The target was the aerobic respiration control sensor protein ArcB from Legionella, possibly a single domain of it: MNKPYRILVVEDSQPAQVVAKQHLTDLDCVVDIAADGDSAIEKCNTVPYDVVLMDLGLYPGENGFEVAKLIKTKSIHNKNTPIIVLSIHSEAQFYEQAKDAYISGFISKPFTRFEATEVVNFIGGDSFKSAI

The starting binder was an antibody Fv with heavy and light variable domains: VH: QVQLVQSGAEVKKPGSSVKVSCKASGYTSTSKLASWVRQAPGQGLEWIGGIKIKLDTINYNAKFQGRVTITVDKSTTTAYMELSSLRSEDTAVYFCARLIKKSDGEYENVWGQGTTVTVSS VL: DIQMTQSPSSLSASVGDRVTITCKASQSVGSQYAWYQQKPGKAPKFLIYAANKRASGVPDRFSGSGSGTDFTLTISSLQPEDFATYFCQQFFNSPYTFGQGTKLEIK

Computed backbone of the complex, before any changes:
């Protein structure tokens, strides 16, 4: 086993943060949490991640597509890092926004062990079934 | 406590420009979004545009794109909205608002008192 | 642009009544919306945000519910000071549009 994957979870809900962190840690990932877009940008400016998991609705006044675009266009360490959106919504509904924001794929909420396993497999080179 | 104080009422001729200021005082919290909103007489609220202060991104309602400029002077904590090529239908009360994340993680949305802009020949 | 449609446009009710105002978004906004109260000649007042959170100083009789595209503001027991116009606003995607307003009149 090599260096553990490092994952940023961008999520404003504390229960959802805890659940996502628990599932990914159980799969031997190192997990950082950002509660809003400002914090996500700060962490991406200092820490290289293997993937960013981005909640779509980051209240207030932020959506995950906007934050993802800023990471992809302005981060020194993470401009090539894949960003996966967490959403309760159909990805077809947001296809144009996802393309503009360089989103690599979608994962439905709630975030379970199954979704965490898909994330780990994706970092390992598997394709996302809902890849863009 | 954050308070927003706007510049005074303006009477303008068609074709001219107006620049409204919005100064924040008592500022101890993290501002997330500074917005400009207008309300024509007897009408509803219309979002003009805003700046996500820490992300440094500006968005405008496409209705006003090309006529509106929003800026923030961070040294004076003052936001500005300039609307050009004024028409009679731009007569409205113009509000600034700030969405603020408090230290307890809760949010507050603070509004200025409004600035009446009257466009008449 | 995300359209926000409120219903009803106006409403007459008596003190003590339970009133419900609805807002429908043209696409999902999740919980990224708020409710405002506006009295004549005043700036709007922040009431409810993030689906069901009351802003500071807002009485218990005000509550919000729903997510996605359909949400409601409920006043459980209408008081004389609740005569106002109520607006919803979405914060999901710019422009951050408002509903057209609901004027609440006391019968």
């Amino acid at each position: 086993m090599n260096k553990p994957y490092r994952i940023l979870v961008v999520e404003d809900s504390q229960p959802a943060q805890v659940v996502a962190k628990q599932h990914l840690t159980d799969l031997d990932c190192v997990v950082d949490i950002a509660a809003d877009g400002d914090s996500a940008i700060e962490k991406c400016n200092t820490v290289p991640y293997d993937v960013v998991l981005m909640d779509l609705g980051l209240y207030p006044g932020e959506n995950g597509f906007e934050v993802a675009k800023l990471i992809k266009t302005k981060s020194i360490h993470n401009k090539n890092t894949p960003i996966i959106v967490l959403s309760i919504h159909s990805e077809a509904q947001f296809y144009e926004q996802a393309k503009d924001a360089y989103i690599s794929g979608f994962i439905s909420k709630p975030f379970t062990r199954f979704e965490a396993t898909e994330v780990v497999n994706f970092i390992g080179g598997d394709s996302f079934k809902s890849a863009i | 406590q954050v308070q927003l104080v706007q510049s005074g009422a303006e009477v303008k001729k068609p074709g001219s420009s107006v620049k409204v200021s919005c100064k924040a005082s008592g500022y101890t919290s993290t501002s997330k979004l500074a917005s400009w909103v207008r309300q024509a007489p007897g009408q509803g609220l219309e979002w003009i545009g805003g700046i996500k202060i820490k992300l440094d991104t500006i968005n405008y309602n496409a209705k006003f794109q090309g006529r509106v400029t929003i800026t923030v002077d961070k040294s004076t904590t003052t936001a500005y909205m300039e609307l050009s090529s004024l028409r009679s239908e731009d007569t409205a009360v113009y509000f600034c608002a700030r969405l603020i994340k408090k230290s307890d993680g809760e949010y507050e949305n603070v509004w200025g008192q409004g600035t009446t802009v009257t466009v008449s020949s | 642009d995300i359209q926000m449609t409120q219903s009803p446009s106006s409403l007459s009710a008596s003190v003590g009544d339970r009133v419900t105002i609805t807002c429908k978004a043209s696409q999902s906004v999740g919980s990224q919306y708020a409710w405002y109260q506006q009295k004549p000649g005043k700036a709007p007042k922040f009431l409810i945000y993030a689906a069901n959170k009351r802003a500071s100083g807002v009485p218990d009789r005000f509550s919000g519910s729903g997510s996605g595209t359909d949400f409601t503001l409920t006043i459980s027991s209408l008081q004389p000071e609740d005569f106002a116009t109520y607006f919803c606003q979405q914060f999901f995607n710019s422009p951050y549009t408002f509903g057209q307003g609901t004027k609440l009149e006391i019968k």

All structures and changes in binding described here were predicted by computation, and none was measured. Numbering runs sequentially along each chain. Binder residues are marked heavy or light, and all others belong to the target.

The site centred on a target loop running from Leu56 to Asn63. On one side lay the acidic Asp36, Asp38 and Glu66, which formed salt bridges with heavy Lys32, Lys52 and Lys101. On the other, a helix presented Phe94 and Gln97 to the light chain. Both chains touched the loop itself.

The first mutant combined heavy Tyr107Phe with light Asn93Glu. The tyrosine, in CDR-H3, had rested against Tyr59 and Pro60, while the asparagine, in CDR-L3, had hydrogen-bonded to Asn63 and Gln97. Predicted affinity was lower, and the starting design remained the running best. No reliable pose emerged, but a new negative charge may have been unwelcome near an acidic surface.

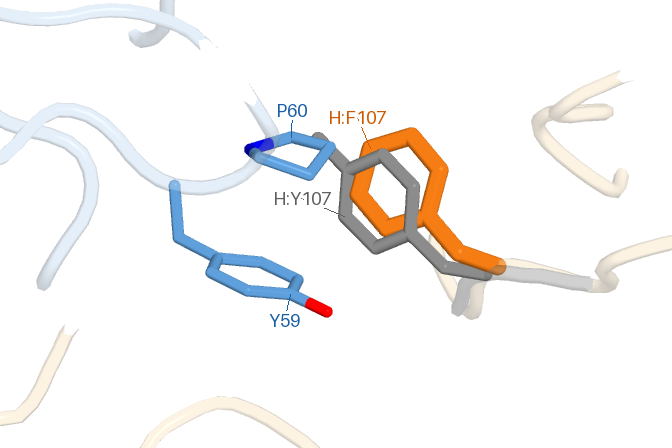
Heavy Tyr107Phe is overlaid on the earlier pose, with the old side chain gray, the new one orange, and target Tyr59 and Pro60 blue. Each close-up shows one of several predicted models, with close polar atoms joined by dashes; the text counts only contacts that most of the models share.

The second mutant carried light Ser28Ile, Asn93Phe and Tyr96Phe. Each old side chain had made hydrogen bonds: the CDR-L1 serine to His89, the asparagine to Asn63 and Gln97, and the CDR-L3 tyrosine to the backbone of Gly61. The mutant ranked better and became the running best. Light Ile28 now lay against Glu91 and Phe94, light Phe93 also met Phe94, and light Phe96 stayed against Gly61. Burying nonpolar surface around Phe94 probably outweighed the lost hydrogen bonds, although no single substitution could be credited.

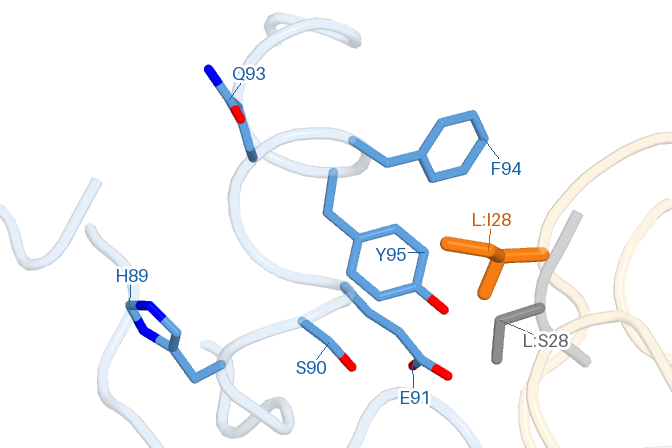
Light Ser28Ile is shown near target His89, Glu91 and Phe94.

Next came light Gln32Phe and Tyr33Val, both in CDR-L1. The glutamine had touched Gly57 and hydrogen-bonded to the backbone of Tyr59, whereas the tyrosine had no consistent target contact. The pair was predicted to diminish binding greatly and was dropped. The complex could not be modelled with confidence. Phenylalanine cannot replace an amide's hydrogen bond, and shrinking its neighbour may also have unsettled the binder's loop.

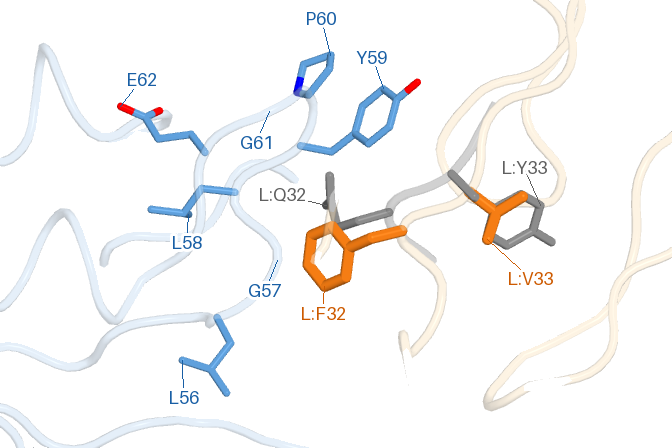
Light Gln32Phe and Tyr33Val are overlaid on the earlier pose beside target Leu56 through Glu62.

Heavy Leu55Lys was then paired with light Phe93Tyr. The leucine, in CDR-H2, had covered Ile41 and Leu70, and the phenylalanine had leaned on Phe94. This mutant was far inferior by the score. With no dependable pose, the cause was uncertain. Both substitutions put polar groups at nonpolar contacts, where the cost of shedding water may have gone unpaid.

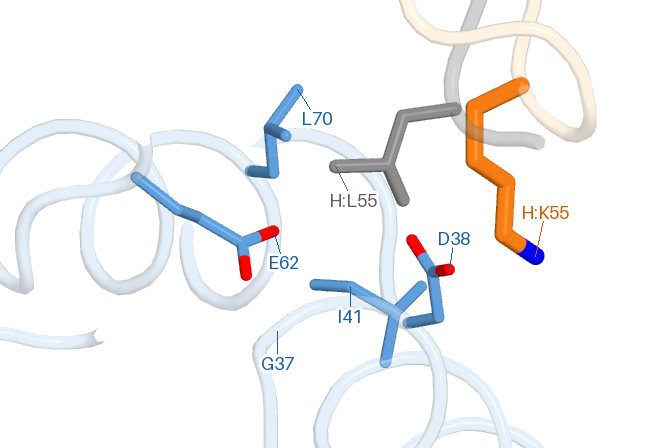
Heavy Leu55Lys is superimposed on the earlier pose near target Asp38, Ile41 and Leu70.

The fifth mutant joined heavy Lys52Tyr to light Ile28Ser. The CDR-H2 lysine had formed a salt bridge with Glu66, hydrogen-bonded to the Gly61 backbone and touched Glu62. The isoleucine had contacted Glu91 and Phe94. Predicted affinity was much lower, so neither substitution was kept. The new contacts were uncertain, but a neutral ring seemed a poor replacement for a flexible, positive side chain between two glutamates.

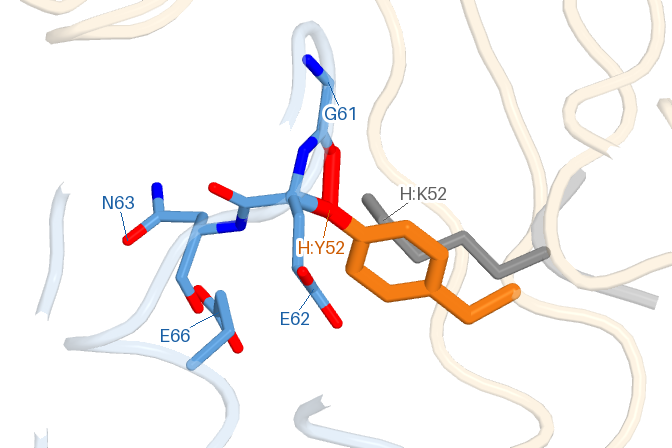
Heavy Lys52Tyr is shown with target Gly61, Glu62, Asn63 and Glu66.

Another mutant brought together heavy Lys52Phe, light Gln32Phe and light Phe92Trp. The lysine had held Glu66 and Gly61, and the glutamine the Tyr59 backbone. The CDR-L3 phenylalanine had fitted against Leu56 and Asn63, hydrogen-bonding to the latter through its own backbone. The combination ranked far worse than the running best and gave no trustworthy pose. Removing polar anchors from both chains while adding bulk was a plausible cause.

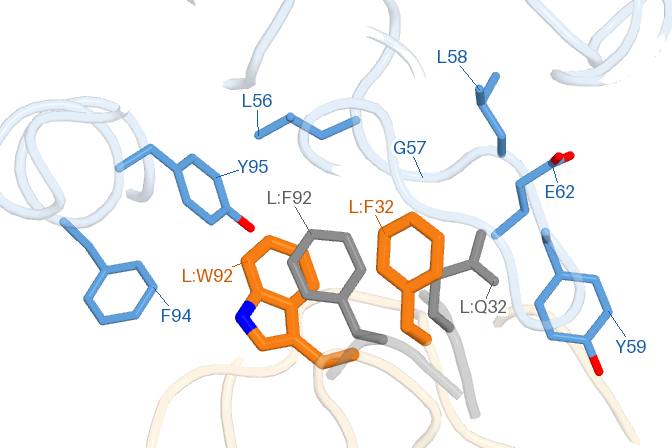
Light Gln32Phe and Phe92Trp are overlaid on the earlier pose near target Leu56, Tyr59 and Phe94.

Light Gln32Phe was also tried with heavy Lys54Ser. The glutamine had contacted Gly57 and Tyr59, and the CDR-H2 lysine had lain along Asp38. These substitutions were predicted to diminish binding sharply, and the binder could not be placed reliably. All three mutants containing light Phe32 had now suffered large losses, which suggested that the ring fitted poorly beside the target loop, though it was never tested alone.

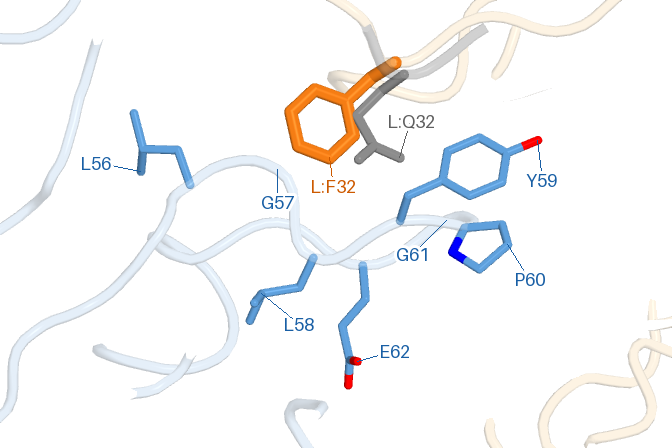
Light Gln32Phe is laid onto the earlier pose beside target Gly57, Leu58 and Tyr59.

The eighth mutant contained heavy Leu55Phe and light Ser31Pro. The leucine had sat against Ile41 and Leu70, while the CDR-L1 serine had no regular partner on the target. It ranked worse and was set aside. Heavy Phe55 touched Asp38 and Ile41 but not Leu70, and the proline made no lasting contact. Nearby, heavy Lys54 gained a salt bridge to Glu42, while heavy Lys52 lost its packing against Glu66. The larger ring may have displaced CDR-H2, or the proline may have strained CDR-L1.

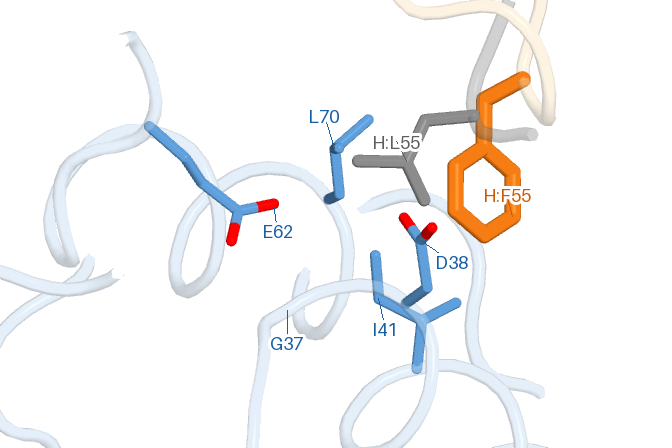
Heavy Leu55Phe is shown among target Asp38, Ile41 and Leu70.

Heavy Lys54Arg, heavy Tyr107Phe and light Ala50Tyr followed. In the running best, the lysine had touched Asp38 and the tyrosine Pro60, while the CDR-L2 alanine had no stable contact. The result was inferior by the score. Yet heavy Arg54 formed a salt bridge with Asp38, both new rings met Tyr59 and Pro60, and light Tyr50 hydrogen-bonded to the backbone of Leu58 and Tyr59. Heavy Lys52 lost contact with Glu62, but overall the contacts did not explain the outcome.

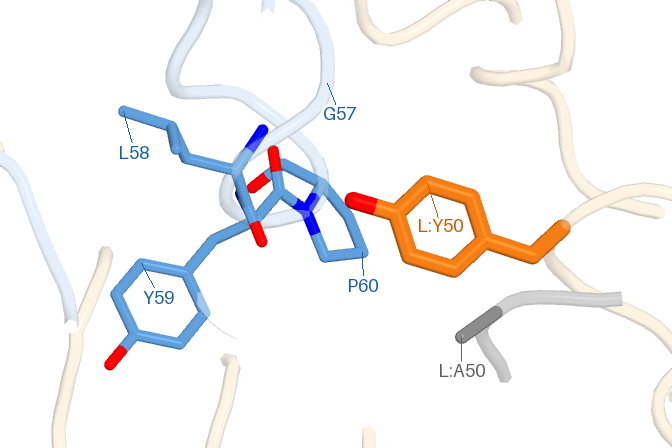
Light Ala50Tyr is shown beside target Gly57 through Pro60.

The tenth mutant altered CDR-L1 with light Gly30Tyr and Gln32Ile. The glycine had only grazed Glu91, and the glutamine had touched Gly57 and bonded to the Tyr59 backbone. Predicted affinity was lower than for the running best. The binder shifted, bringing light Tyr30 against Phe65 and Phe94 and light Ile32 against Asn63 and Phe65. New hydrogen bonds reached Asp12 and Asp36, but heavy Lys52 lost its bond to Gly61 and its packing against both glutamates. The glutamine had perhaps helped keep the binder aligned on the loop.

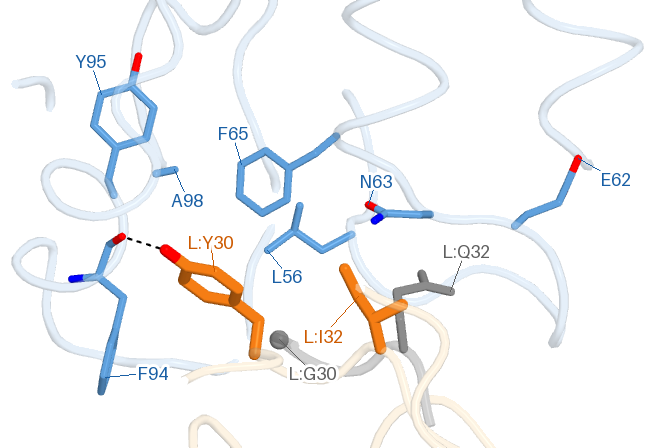
Light Gly30Tyr and Gln32Ile are shown near target Asn63, Phe65 and Phe94, with the old binder laid onto the new pose.

Heavy Tyr107Gly was next combined with light Ile28Leu. The tyrosine had covered Pro60, and the isoleucine had met Glu91 and Phe94. This mutant ranked far worse, and its pose was unresolved. Aromatic rings stack well on proline, so losing the whole side chain, and loosening CDR-H3 with it, seemed likelier to matter than exchanging two similar aliphatic residues.

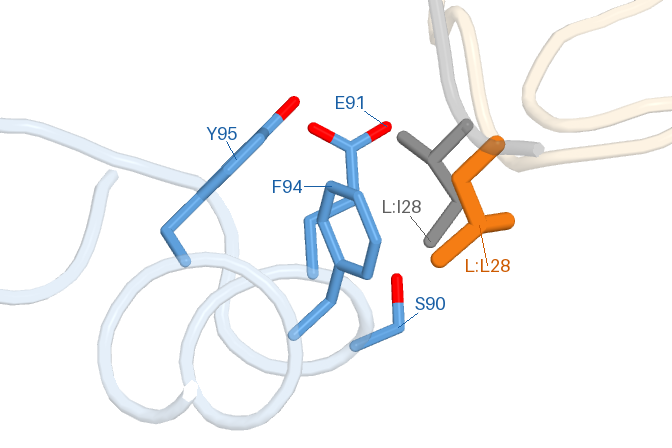
Light Ile28Leu is overlaid on the earlier pose near target Glu91 and Phe94.

The twelfth mutant changed CDR-L3 through light Phe92Asn and Phe96Ser. The first ring had lain against Leu56 and Asn63, the second against Gly61. Predicted affinity was far lower, and no convincing complex was obtained. Small polar side chains probably could not fill the space those rings had occupied along the target loop.

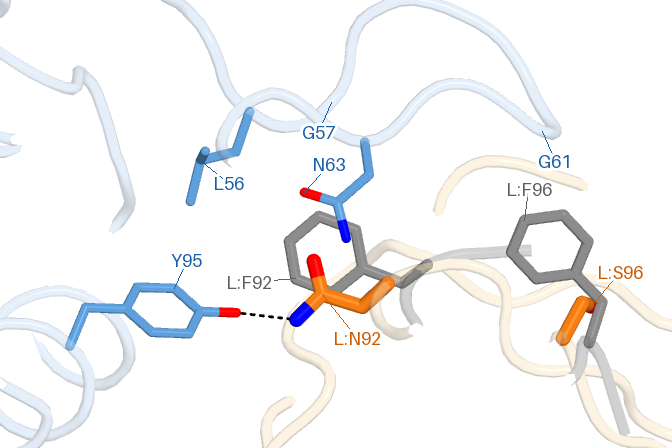
Light Phe92Asn and Phe96Ser are shown with target Leu56, Gly61 and Asn63.

Heavy Tyr107Arg then accompanied light Phe92Leu. The tyrosine had contacted Pro60, and the phenylalanine Leu56 and Asn63. By the score this pair was greatly inferior, leaving the running best unchanged. There was no secure pose to inspect. Both positions may have preferred a flat aromatic face, although either substitution could have caused the loss.

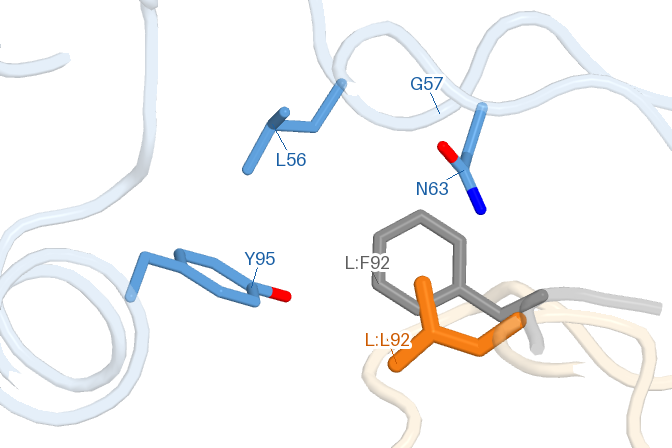
Light Phe92Leu is superimposed on the earlier pose near target Leu56, Gly57 and Asn63.

The fourteenth mutant paired heavy Thr57Tyr with light Gly30Leu. The CDR-H2 threonine had only brushed Glu66 and Leu70, and the glycine had scarcely reached Glu91. The pair was predicted to boost binding, and both were carried into a new running best. Heavy Tyr57 settled against Glu66 and Leu70, and light Leu30 against Leu56 and His89. Heavy Lys52 lost its packing with Glu66, and heavy Lys101 its salt bridge to Asp36. Filling loosely occupied space on both sides of the site apparently more than compensated.

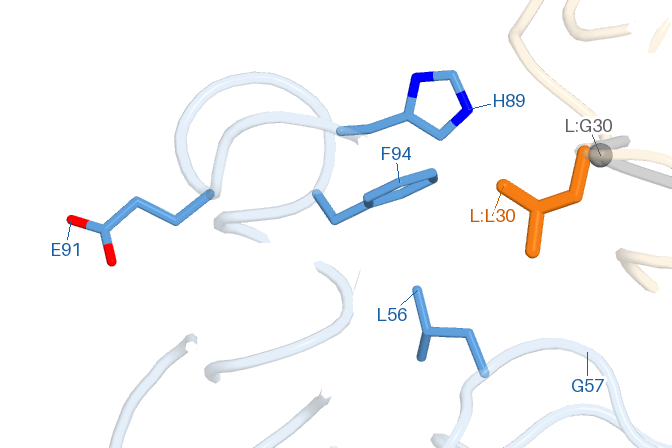
Light Gly30Leu is shown among target Leu56, His89, Glu91 and Phe94.

On that background came heavy Tyr57Asn and light Phe93Gln. The tyrosine had covered Glu66 and Leu70, and the phenylalanine by then touched Phe65, Phe94 and Gln97. The mutant ranked worse, so both rings stayed. Heavy Asn57 retained only Leu70, and light Gln93 made glancing contact with Asn63, Glu66 and Gln97. The amides seemed to give up packing without making hydrogen bonds to the target in return.

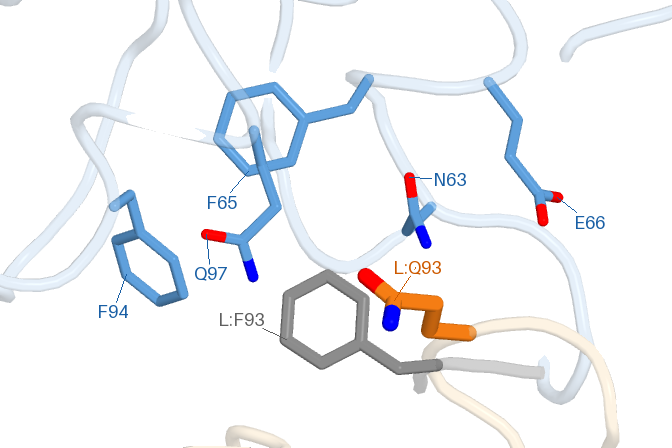
Light Phe93Gln is shown near target Phe65, Phe94 and Gln97.

The sixteenth mutant combined light Ile28Ser and Phe91Leu. The isoleucine had contacted His89, Gln93 and Phe94. The CDR-L3 phenylalanine had pressed against Pro60 and Gly61, sharing a backbone-to-backbone hydrogen bond with the latter. Predicted affinity was much higher, and this became the running best. Light Leu91 preserved those contacts, while light Ser28 only skimmed Gln93 and Phe94. Light Gln32 regained a hydrogen bond to the Tyr59 backbone that the previous running best had lacked, and heavy Leu55 reached Gly37. Smaller side chains may have let the loop seat better, though the contacts hardly explained so large a gain. Because light Ser28 was acceptable here, heavy Lys52Tyr looked the likelier cause of the fifth mutant's loss.

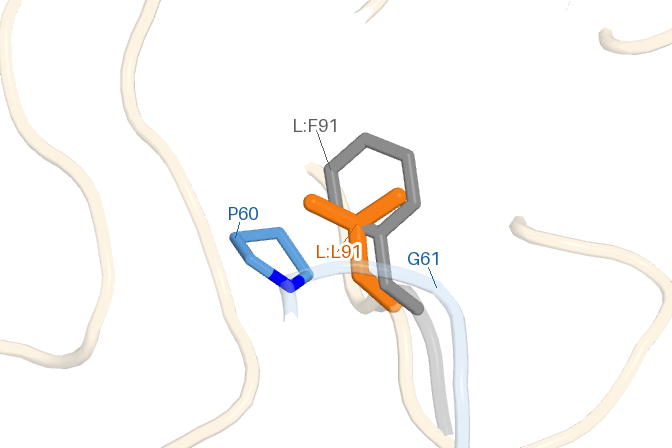
Light Phe91Leu is shown with target Pro60 and Gly61.

This mutant was the best overall and ranked far better than the start. It carried heavy Thr57Tyr and light Gly30Leu, Phe91Leu, Asn93Phe and Tyr96Phe, with light position 28 back at serine. Its interface was predicted with confidence.

Its sequence was: VH: QVQLVQSGAEVKKPGSSVKVSCKASGYTSTSKLASWVRQAPGQGLEWIGGIKIKLDYINYNAKFQGRVTITVDKSTTTAYMELSSLRSEDTAVYFCARLIKKSDGEYENVWGQGTTVTVSS VL: DIQMTQSPSSLSASVGDRVTITCKASQSVLSQYAWYQQKPGKAPKFLIYAANKRASGVPDRFSGSGSGTDFTLTISSLQPEDFATYFCQQLFFSPFTFGQGTKLEIK

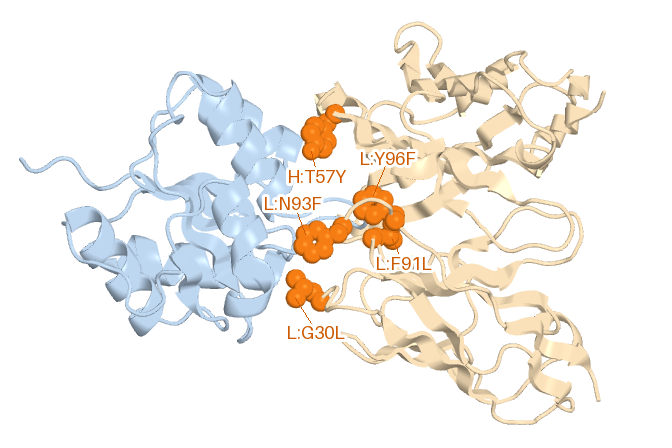
The whole final complex is shown with the target pale blue, the binder pale orange, and side chains that differ from the start as orange spheres.

The predictions favored a binder that gripped the target loop by its backbone and surrounded it with nonpolar surface. Light Gln32 and heavy Lys52 supplied side-chain hydrogen bonds to that backbone, while heavy Lys32 and Lys52 matched the charges of Asp36, Asp38 and Glu66. Heavy Leu99 and Tyr107, with light Leu91 and Phe96, enclosed the stretch from Tyr59 to Gly61. On one flank, light Leu30, Phe92 and Phe93 covered Leu56, Phe65 and Phe94. On the other, heavy Leu55 and Tyr57 covered Ile41 and Leu70.

Since substitutions always came in groups, each positional preference remained an inference. The predictions disfavored rings at heavy 52, nonpolar replacements for light Gln32, charge or extra bulk at heavy 55, loss of the ring at heavy 107 or light 92, and small polar residues in place of the aromatics at heavy 57, light 93 and light 96. They favored added hydrophobic packing on the flanks, provided the polar side chains facing the central loop were kept.